A minibinder against a Eubacteriales acyltransferase: replacements at the binding interface

The target is an acyltransferase from Eubacteriales, an enzyme of the class that transfers acyl groups between molecules; the chain shown may be one domain of it. The binder is a minibinder of 67 residues. All structures and outcomes here are computed, not measured: each effect comes from an interface score given by a structure prediction model, and no experiment has confirmed it.

Target sequence: MNKIGRYIYGTEEFVRKVFYKIFRESVIKSSLGNCGKNVHIAEKSDIKGIGNISIGDDVAIGPHALLWTTRANIIIKEKVVIGPRLSIITGDHKMNAVGKYMADVTDEEKDEENDQDVIIEKDVWIGANVTILKGVTVAEGCVIGGGV

Starting design: MSRRFNINPRPPADPNVPDVQVFEGDDPDEVAVVYSYRGQTLVKPIPRRLEGAAPEIIERYAREYLN

In silico complex, binder last:
């Protein structure tokens, strides 16, 4: 129907992807606690605690990844392939869906002491829309969230 | 005091039916669940007392990312 609209959409997508590849992705990879060779991190990630995130060789991470950690580590071993919208959170944080916050500083300090590592062993394939919370190790060679 | 769970889940047979897989960890009072339904997968430790609950109860518990 509207071929001009499709051209504009395609051009804007290309420019955004080029800018990300040249500048943003390199900054993310250099900020990680460890980053192996041939690592690809797609755009629009949300990363907290980047110095405690380690990524091995030959890892690909899809767009919109949410990697939130503070004291614990997120460890992604080599040859892991991850689809869009992965979320990894290593700690507890009390916040309800409507944005009301009842915790005081003392309660948050107790919750932060319960942070636990999340480890993705090598050769794991993670599909779309997977959320992994604290203390979980995904065994080598697993397929999680094989998706439709 | 770190809690660790090793999970090796199987793919669900039918994405339109809630699927729950349970994995043991180091703490006998907790288990890890892998909940899959309609293209979403949640992996979360839960109290062991909940491991036999109905899938909708497990789903509600597992979606509380900040508990």
């Amino acid at each position: 129907m509207n071929k001009i609209g499709r051209y504009i959409y395609g051009t804007e997508e290309f420019v955004r992807k080029v800018f990300y590849k040249i500048f943003r992705e390199s900054v993310i990879k250099s900020s990680l606690g460890n980053c192996g060779k041939n690592v690809h991190i797609a755009e629009k990630s949300d990363i907290k605690g980047i110095g405690n995130i380690s990524i091995g060789d030959d890892v690909a991470i899809g767009p919109h990844a949410l990697l939130w950690t503070t004291r614990a580590n997120i460890i992604i071993k080599e040859k892991v392939v991850i689809g869009p919208r992965l979320s990894i959170i290593t700690g507890d944080h009390k916040m309800n869906a409507v944005g009301k916050y009842m915790a005081d500083v003392t309660d948050e300090e107790k919750d932060e002491e319960n942070d636990q590592d999340v480890i993705i062993e090598k050769d794991v394939w993670i599909g779309a829309n997977v959320t992994i919370l604290k203390g979980v190790t995904v065994a080598e060679g697993c397929v999680i969230g094989g998706g439709v | 005091m770190s809690r660790r769970f090793n999970i090796n889940p199987r793919p669900p047979a039918d994405p339109n039916v809630p699927d729950v897989q349970v994995f043991e960890g180091d703490d006998p009072d907790e288990v890890a669940v892998v909940y899959s339904y309609r293209g979403q997968t949640l992996v979360k430790p839960i109290p062991r007392r909940l491991e036999g609950a109905a899938p909708e109860i497990i789903e509600r518990y597992a979606r509380e990312y900040l508990n």

In its modelled pose, the starting design lays two strands against the target. Strand 1 and the loop after it run beside target residues Gly135 to Ala139: binder Phe5 and Ile7 pair with them through backbone hydrogen bonds, and Ile7 also rests its side chain on Val136 and Val138. Strand 4 runs beside target residues Asn129 to Leu133, where binder Thr41 and Val43 make the backbone pairs and Val43 sits against Ile132 and Val136. The C-terminal helix reaches the target through binder Tyr65, which lies on Leu133. Each design below is compared with the running best, which at the outset is this starting design.

1. For the binder carrying Asn6 to His and Leu42 to Gln, the association with the target is predicted to be strongly disfavored relative to the running best. Binder Asn6, in the loop after strand 1, lies against target Thr137, and binder Leu42, in strand 4, covers target Thr131. With both replaced, the model no longer settles on a placement, so no new contacts can be read. Exchanging an apolar leucine for a polar glutamine may contribute, but the two effects cannot be separated. The starting design stays the running best.

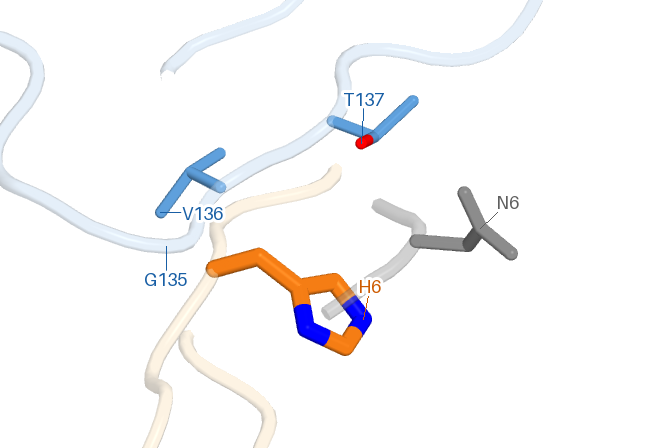
Close-up of Asn6 to His, the variant laid onto the earlier design's pose, with the old side chain in gray, the new one in orange and target residues Gly135, Val136 and Thr137 in blue. The close-ups each come from a single predicted structure, whose polar contacts are dashed; the discussion ignores those that don't recur across predictions.

2. As long as Arg3 to Leu is included, the binder is predicted to underperform the running best. Binder Arg3, in strand 1, rests on target Gln116. The leucine turns to target Ile119 instead, and binder Asn8 gains a contact with target Ala139. An apolar partner is thus found, yet the prediction falls. The likely cost is the arginine's positive charge, since acidic Glu112 and Asp117 belong to this part of the target. The starting design is kept.

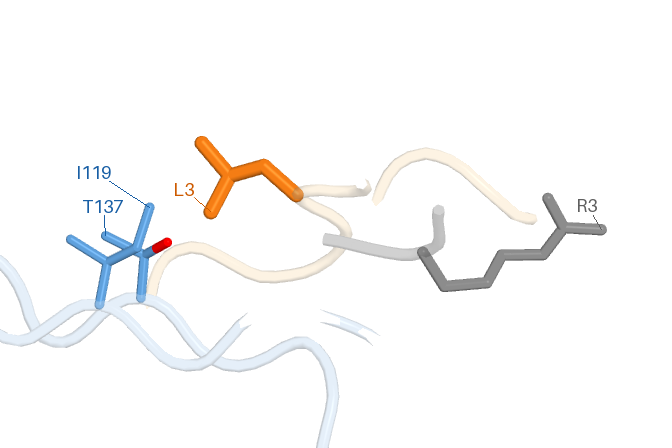
Close-up of Arg3 to Leu, the old binder laid onto the new pose, with target residues Ile119 and Thr137.

3. Engineered into the running best, the Arg3 to Gly and Gly39 to Thr mutations are predicted to loosen binding to the target by a large margin. Arg3 touches target Gln116 through its side chain, which glycine lacks. Binder Gly39, in the loop before strand 4, offers its backbone in a hydrogen bond to target Asn129. The model gives no dependable pose for the pair. Loss of the arginine side chain is a plausible part of the cause, but the share owed to Thr39 is unknown. The running best is unchanged.

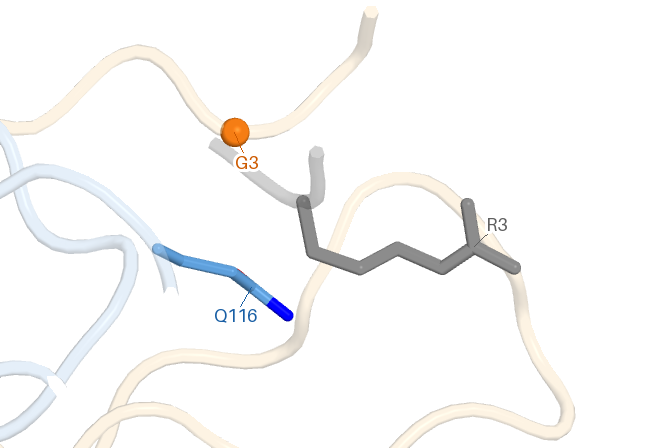
Close-up of Arg3 to Gly, the variant laid onto the earlier design's pose, with target residue Gln116.

4. Val43 to Trp, when placed in the running best, is predicted to shift binding to the target unfavorably, and strongly so. Binder Val43 lies in the middle of strand 4, paired through its backbone with target Thr131 and Leu133 while its side chain meets target Ile132 and Val136. Tryptophan is also largely apolar but far bulkier, and the modelled complex loses its definite arrangement. The inference is that the space here suits a small side chain. The starting design remains the running best.

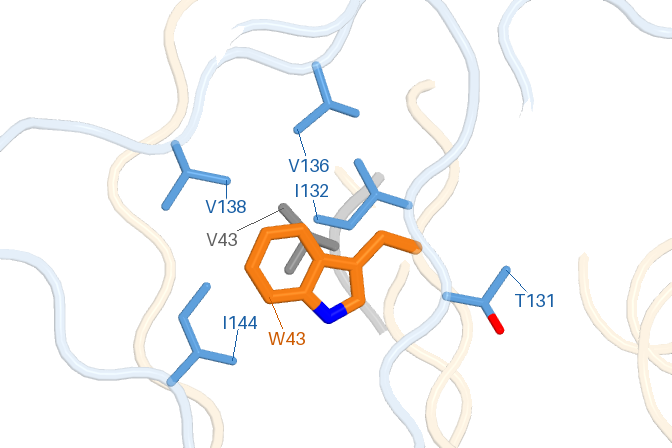
Close-up of Val43 to Trp, with target residues Thr131, Ile132, Val136, Val138 and Ile144.

5. For the binder carrying Gln40 to Trp and Pro55 to Glu, the association with the target is predicted to be favored over the running best. Binder Gln40, at the start of strand 4, only grazes target Asn129, whereas Trp40 lies firmly against it. Position 55, in the helix, has no lasting contact with the target before or after. The pose also shifts, bringing binder Leu42 and Tyr61 onto target Leu133. The larger surface of tryptophan may explain the gain, though no design tests it without Glu55. This design becomes the running best.

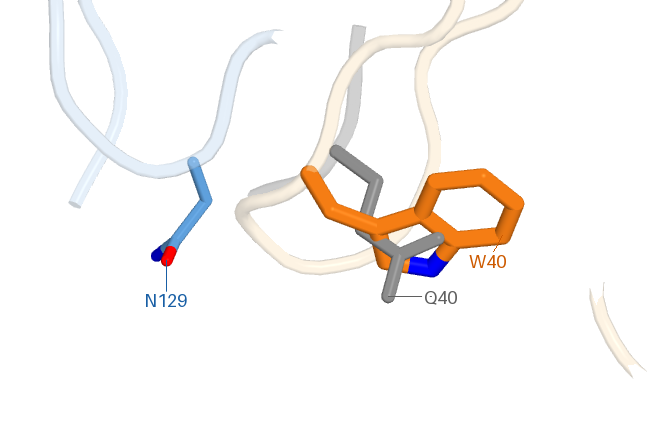
Close-up of Gln40 to Trp, with target residue Asn129.

6. As long as Tyr61 to Gly and Tyr65 to Leu are included, the binder is predicted to underperform the running best badly. Both positions lie in the C-terminal helix. In the new running best, binder Tyr61 covers target Leu133 and binder Tyr65 lies on target Lys94. Gly61 and Leu65 hold no lasting contact, and the pose moves. Losing two aromatic side chains at once probably strips the helix of its grip, but the design does not show which loss matters more. The running best stays the design with Trp40 and Glu55.

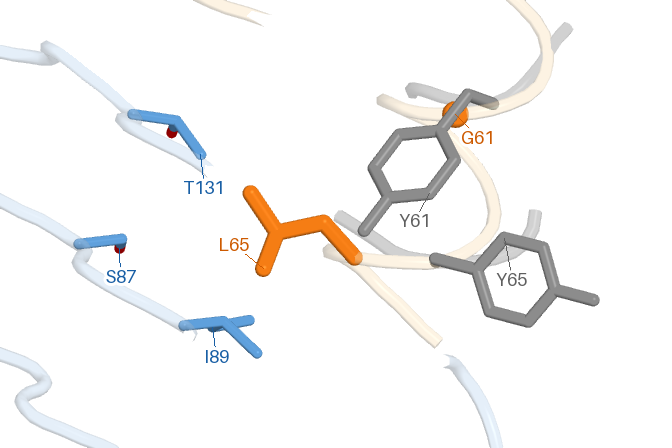
Close-up of Tyr65 to Leu and Tyr61 to Gly, the old binder laid onto the new pose, with target residues Ser87, Ile89 and Thr131.

7. Engineered into the running best, the Arg4 to Lys mutation is predicted to preserve binding to the target. Binder Arg4, in strand 1, makes only light contact with target Ile119, Gly135 and Thr137, and Lys4 keeps a light touch on Gly135 alone. Both side chains are long and positively charged, which probably accounts for the small effect. With no gain predicted, Arg4 is retained.

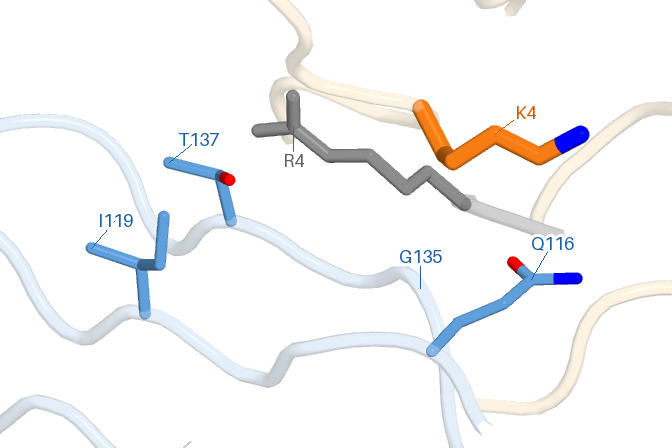
Close-up of Arg4 to Lys, with target residues Gln116, Ile119, Gly135 and Thr137.

8. Ile7 to Gly, when placed in the running best, is predicted to shift binding to the target unfavorably, again by a large margin. Binder Ile7 combines two roles: its backbone pairs with target Thr137 and Ala139, and its side chain lies on target Val136 and Val138. Glycine still has a backbone to offer but no side chain, and the model finds no trustworthy placement. The apolar side chain therefore seems necessary among these valines. The running best is not replaced.

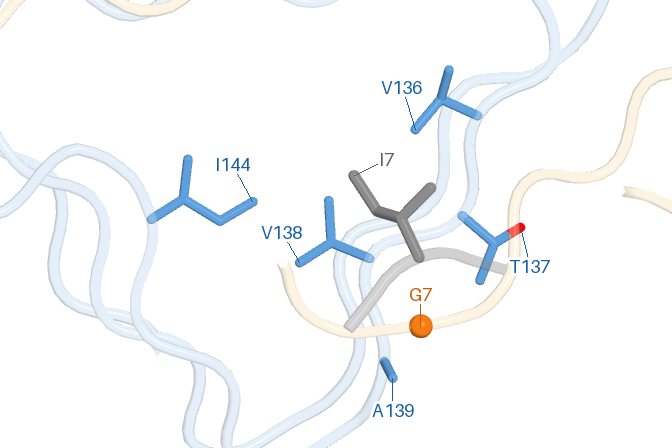
Close-up of Ile7 to Gly, the variant laid onto the earlier design's pose, with target residues Val136, Thr137, Val138, Ala139 and Ile144.

9. For the binder carrying Arg49 to Ser, the association with the target is predicted to be disfavored relative to the running best. Binder Arg49 sits in the loop leading to the C-terminal helix and makes slight contact with target Glu108. Ser49 keeps no lasting contact, and the pose shifts. Serine is short and uncharged, so the probable loss is a positive charge facing an acidic stretch of the target. Arg49 stays in the running best.

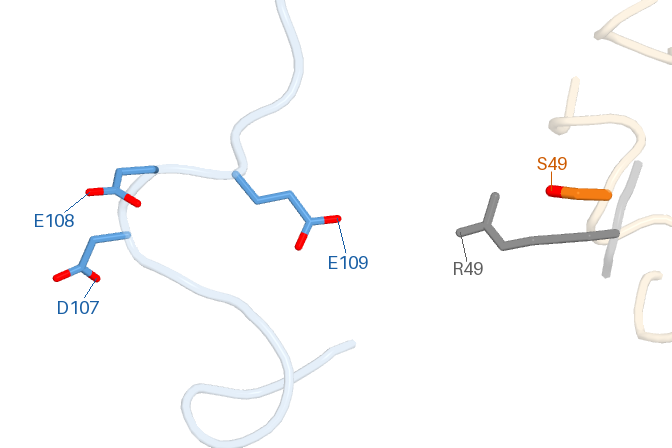
Close-up of Arg49 to Ser, with target residues Asp107, Glu108 and Glu109.

10. As long as Val43 to Asn is included, the binder is predicted to underperform the running best by a wide margin. This is the strand 4 position already tried with tryptophan, still paired with target Thr131 and Leu133 and still resting on target Ile132 and Val136. Asparagine is close to valine in size but polar, and once more the model cannot place the binder reliably. A polar group is presumably poorly suited to these apolar neighbors. Val43 is kept.

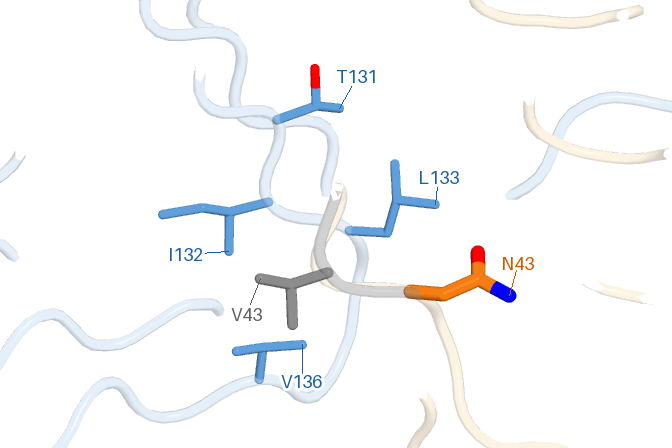
Close-up of Val43 to Asn, with target residues Thr131, Ile132, Leu133 and Val136.

11. Engineered into the running best, the Leu50 to Ile and Tyr65 to Phe mutations are predicted to loosen binding to the target. Binder position 50, in the loop before the helix, has no lasting contact in either design. Binder Tyr65 lies on target Lys94, while Phe65 merely brushes target Thr131 in a shifted pose. Phenylalanine keeps the aromatic ring but lacks the hydroxyl, which may matter here; a contribution from Ile50 cannot be excluded. The running best stands.

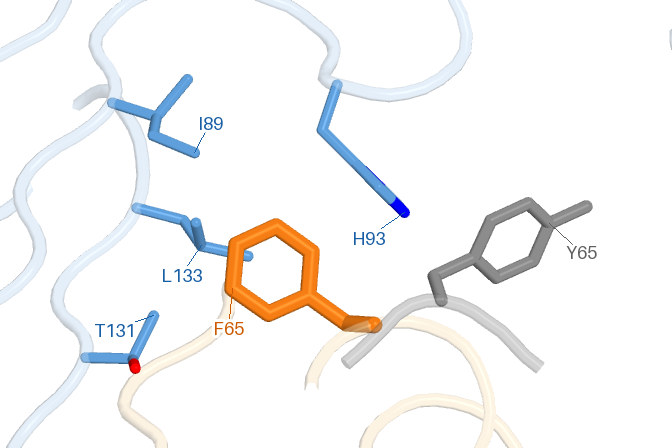
Close-up of Tyr65 to Phe, the old binder laid onto the new pose, with target residues Ile89, His93, Thr131 and Leu133.

12. Lys44 to Arg and Tyr61 to Arg, when placed in the running best, are predicted to shift binding to the target unfavorably and to a large extent. Binder Arg44, in strand 4, still lies on target Leu133, as Lys44 does. Binder Arg61, in the helix, loses the contact that Tyr61 makes with the same leucine, and the pose shifts. A charged side chain is likely a poor substitute for an aromatic one beside leucine, although the two replacements are not tested apart. Neither is carried forward.

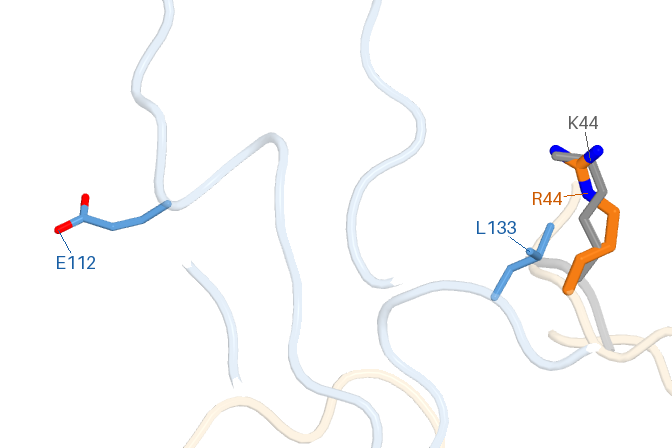
Close-up of Lys44 to Arg, with target residues Glu112 and Leu133.

13. For the binder carrying Lys44 to Ala, the association with the target is predicted to be favored over the running best. Ala44 keeps the contact with target Leu133 despite its smaller size. The pose shifts, so that binder Met1 reaches target Ile75 and the backbone of binder Ser2 hydrogen-bonds to target Asp117; less helpfully, binder Arg3 comes near the like charge of target Lys77. A small apolar side chain probably suits Leu133 better than a charged one. The running best now carries Trp40, Glu55 and Ala44.

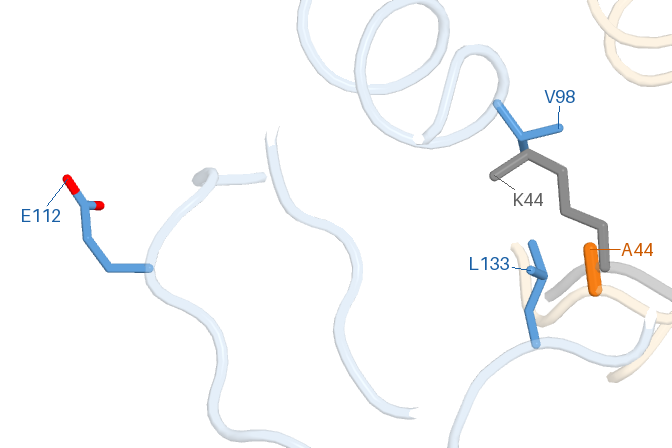
Close-up of Lys44 to Ala, with target residues Val98, Glu112 and Leu133.

14. As long as Glu30 to Phe and Val33 to Ala are included, the binder is predicted to outbind the running best by a large margin. Both positions lie in strand 3, and neither original side chain holds a lasting contact. Phe30 now rests on target Glu112, while Ala33 still touches nothing steadily. The pose shifts at the N-terminus: binder Met1 leaves target Ile75 and Ile119 and pairs its backbone with target Asp117, and binder Ser2 settles on Asp117 and Gly135. Removing a negative charge near an acidic residue may help, but Ala33 is not tested separately. This design becomes the running best.

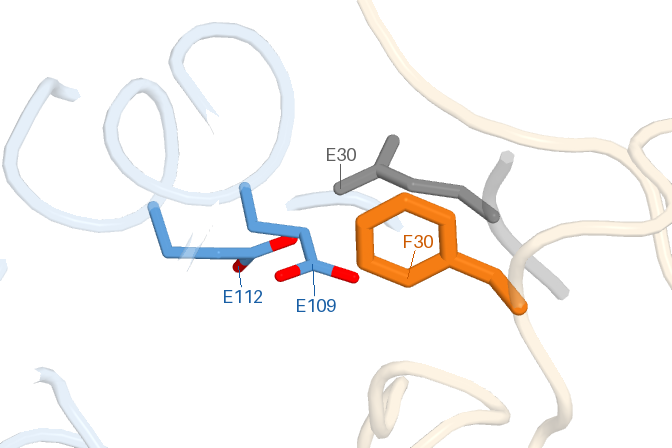
Close-up of Glu30 to Phe, with target residues Glu109 and Glu112.

15. Engineered into the running best, the Arg60 to Met and Tyr65 to Leu mutations are predicted to preserve binding to the target. Binder Arg60, in the helix, lies on target Ala97 but close to the like charge of Lys100; Met60 spreads over target Ala97, Val98 and Tyr101. Leu65 keeps target Leu133 but gives up Ile89, His93 and a hydrogen bond to the His93 backbone. Elsewhere, binder Trp40 gains target Thr131, while binder Arg3 loses a salt bridge with target Glu112. Gains and losses appear to offset each other, and the running best is unchanged.

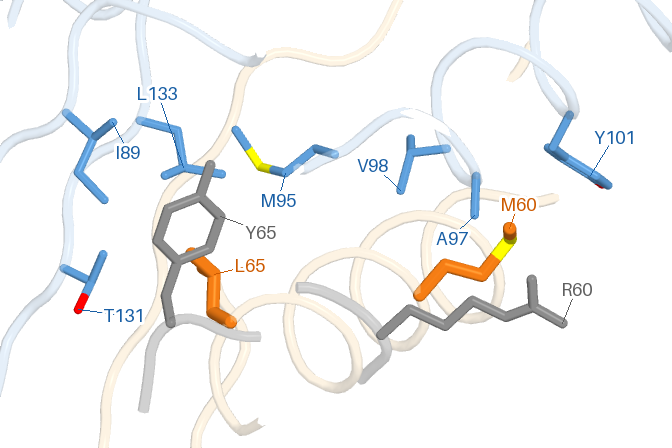
Close-up of Tyr65 to Leu and Arg60 to Met, with target residues Ile89, Met95, Ala97, Val98, Tyr101, Thr131 and Leu133.

16. Arg4 to His and Leu42 to Lys, when placed in the running best, are predicted to shift binding to the target unfavorably, with a large effect. In this pose, binder Arg4 forms a salt bridge with target Glu121 and lies on Thr137 and Ala139. His4 keeps a hydrogen bond to Glu121 and the contact with Thr137 only. Lys42 stays on target Thr131 but leaves Leu133. Weaker charge pairing at position 4 and a charge placed near leucine at position 42 could both contribute, in unknown proportion. Arg4 and Leu42 are kept.

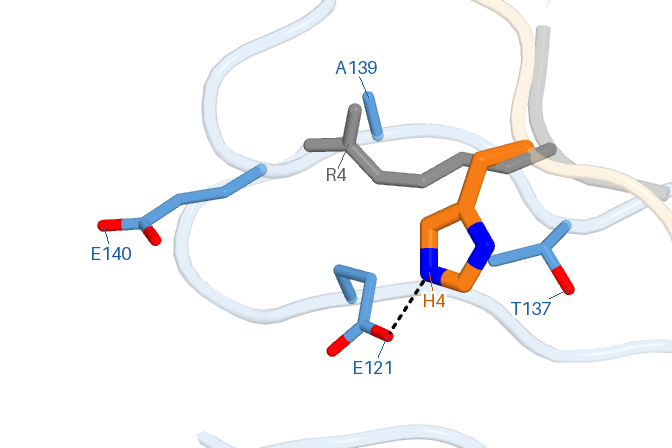
Close-up of Arg4 to His, with target residues Glu121, Thr137, Ala139 and Glu140.

17. For the binder carrying Thr41 to Lys and Arg60 to Gln, the association with the target is predicted to be on par with the running best. Lys41 preserves the backbone pairing with target Asn129 and Thr131 and the contact with Val130, and adds Gly145. Gln60 still lies on target Ala97, without the charge that faces Lys100. In the helix, binder Tyr61 and Tyr65 move toward target Met95, and Tyr65 leaves His93. The main contacts survive, which probably explains the level result. The running best does not change.

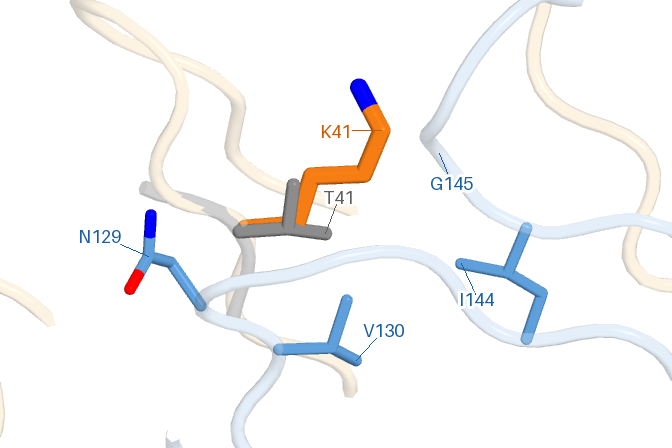
Close-up of Thr41 to Lys, with target residues Asn129, Val130, Ile144 and Gly145.

18. As long as Arg60 to Ala is included, the binder is predicted to track the running best closely. Ala60 keeps the contact with target Ala97 and removes the positive charge near target Lys100. Relief from that like charge brings no visible benefit, so the repulsion is probably mild in the running best. Arg60 therefore remains.

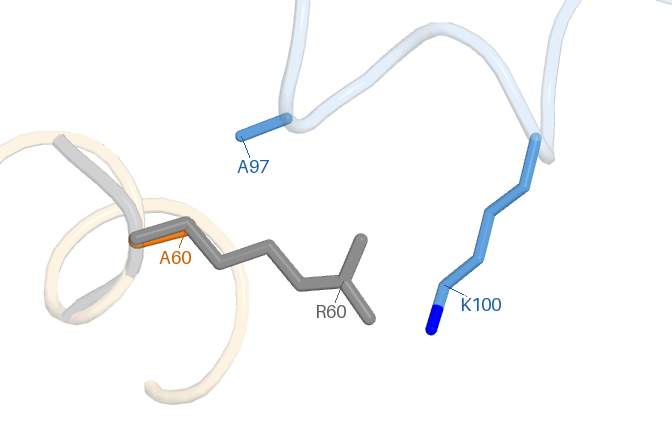
Close-up of Arg60 to Ala, with target residues Ala97 and Lys100.

The overall best is the design that combines Phe30, Ala33, Trp40, Ala44 and Glu55, and it is predicted to bind far better than the starting design. Its modelled interface is confident. It keeps both paired strands and adds binder salt bridges from Arg3 to target Glu112, Arg4 to Glu121 and Arg49 to Glu109, while binder Tyr61 and Tyr65 hold the helix against target Leu133.

Final design: MSRRFNINPRPPADPNVPDVQVFEGDDPDFVAAVYSYRGWTLVAPIPRRLEGAAEEIIERYAREYLN

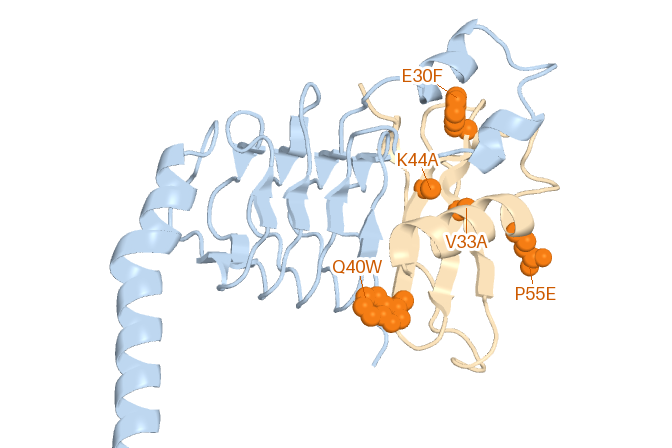
The whole final complex, with the target in pale blue, the binder in pale orange and the side chains that differ from the start shown as orange spheres.

What this target wants from a binder, as far as the predictions go, is two strands paired with its own backbone and apolar side chains between them. Position 43 favors valine: both bulky tryptophan and polar asparagine are strongly disfavored. Position 7 favors an apolar side chain such as isoleucine over glycine. Position 44 favors small, apolar alanine over lysine against target Leu133. Leucine at position 42 also looks valuable, although its polar and charged replacements are tested only alongside other changes.

Around this core, the target's acidic residues favor positive charge. Arginine is preferred to leucine at position 3 and to serine at position 49, and position 4 accepts lysine in place of arginine. Tryptophan at position 40 and phenylalanine at position 30 accompany predicted gains, each with a partner replacement whose share is unknown. In the helix, tyrosine at position 61 appears worth keeping, since both designs that lose it fare far worse, though never through that change alone. Position 65 is less clear: tyrosine makes good contacts, but leucine is tolerated in one combination. Position 60 is permissive, and alanine alone serves as well as arginine. The predictions thus advise against polar or oversized side chains at the strand core, against charge beside Leu133, and against giving up the arginines that face the acidic residues.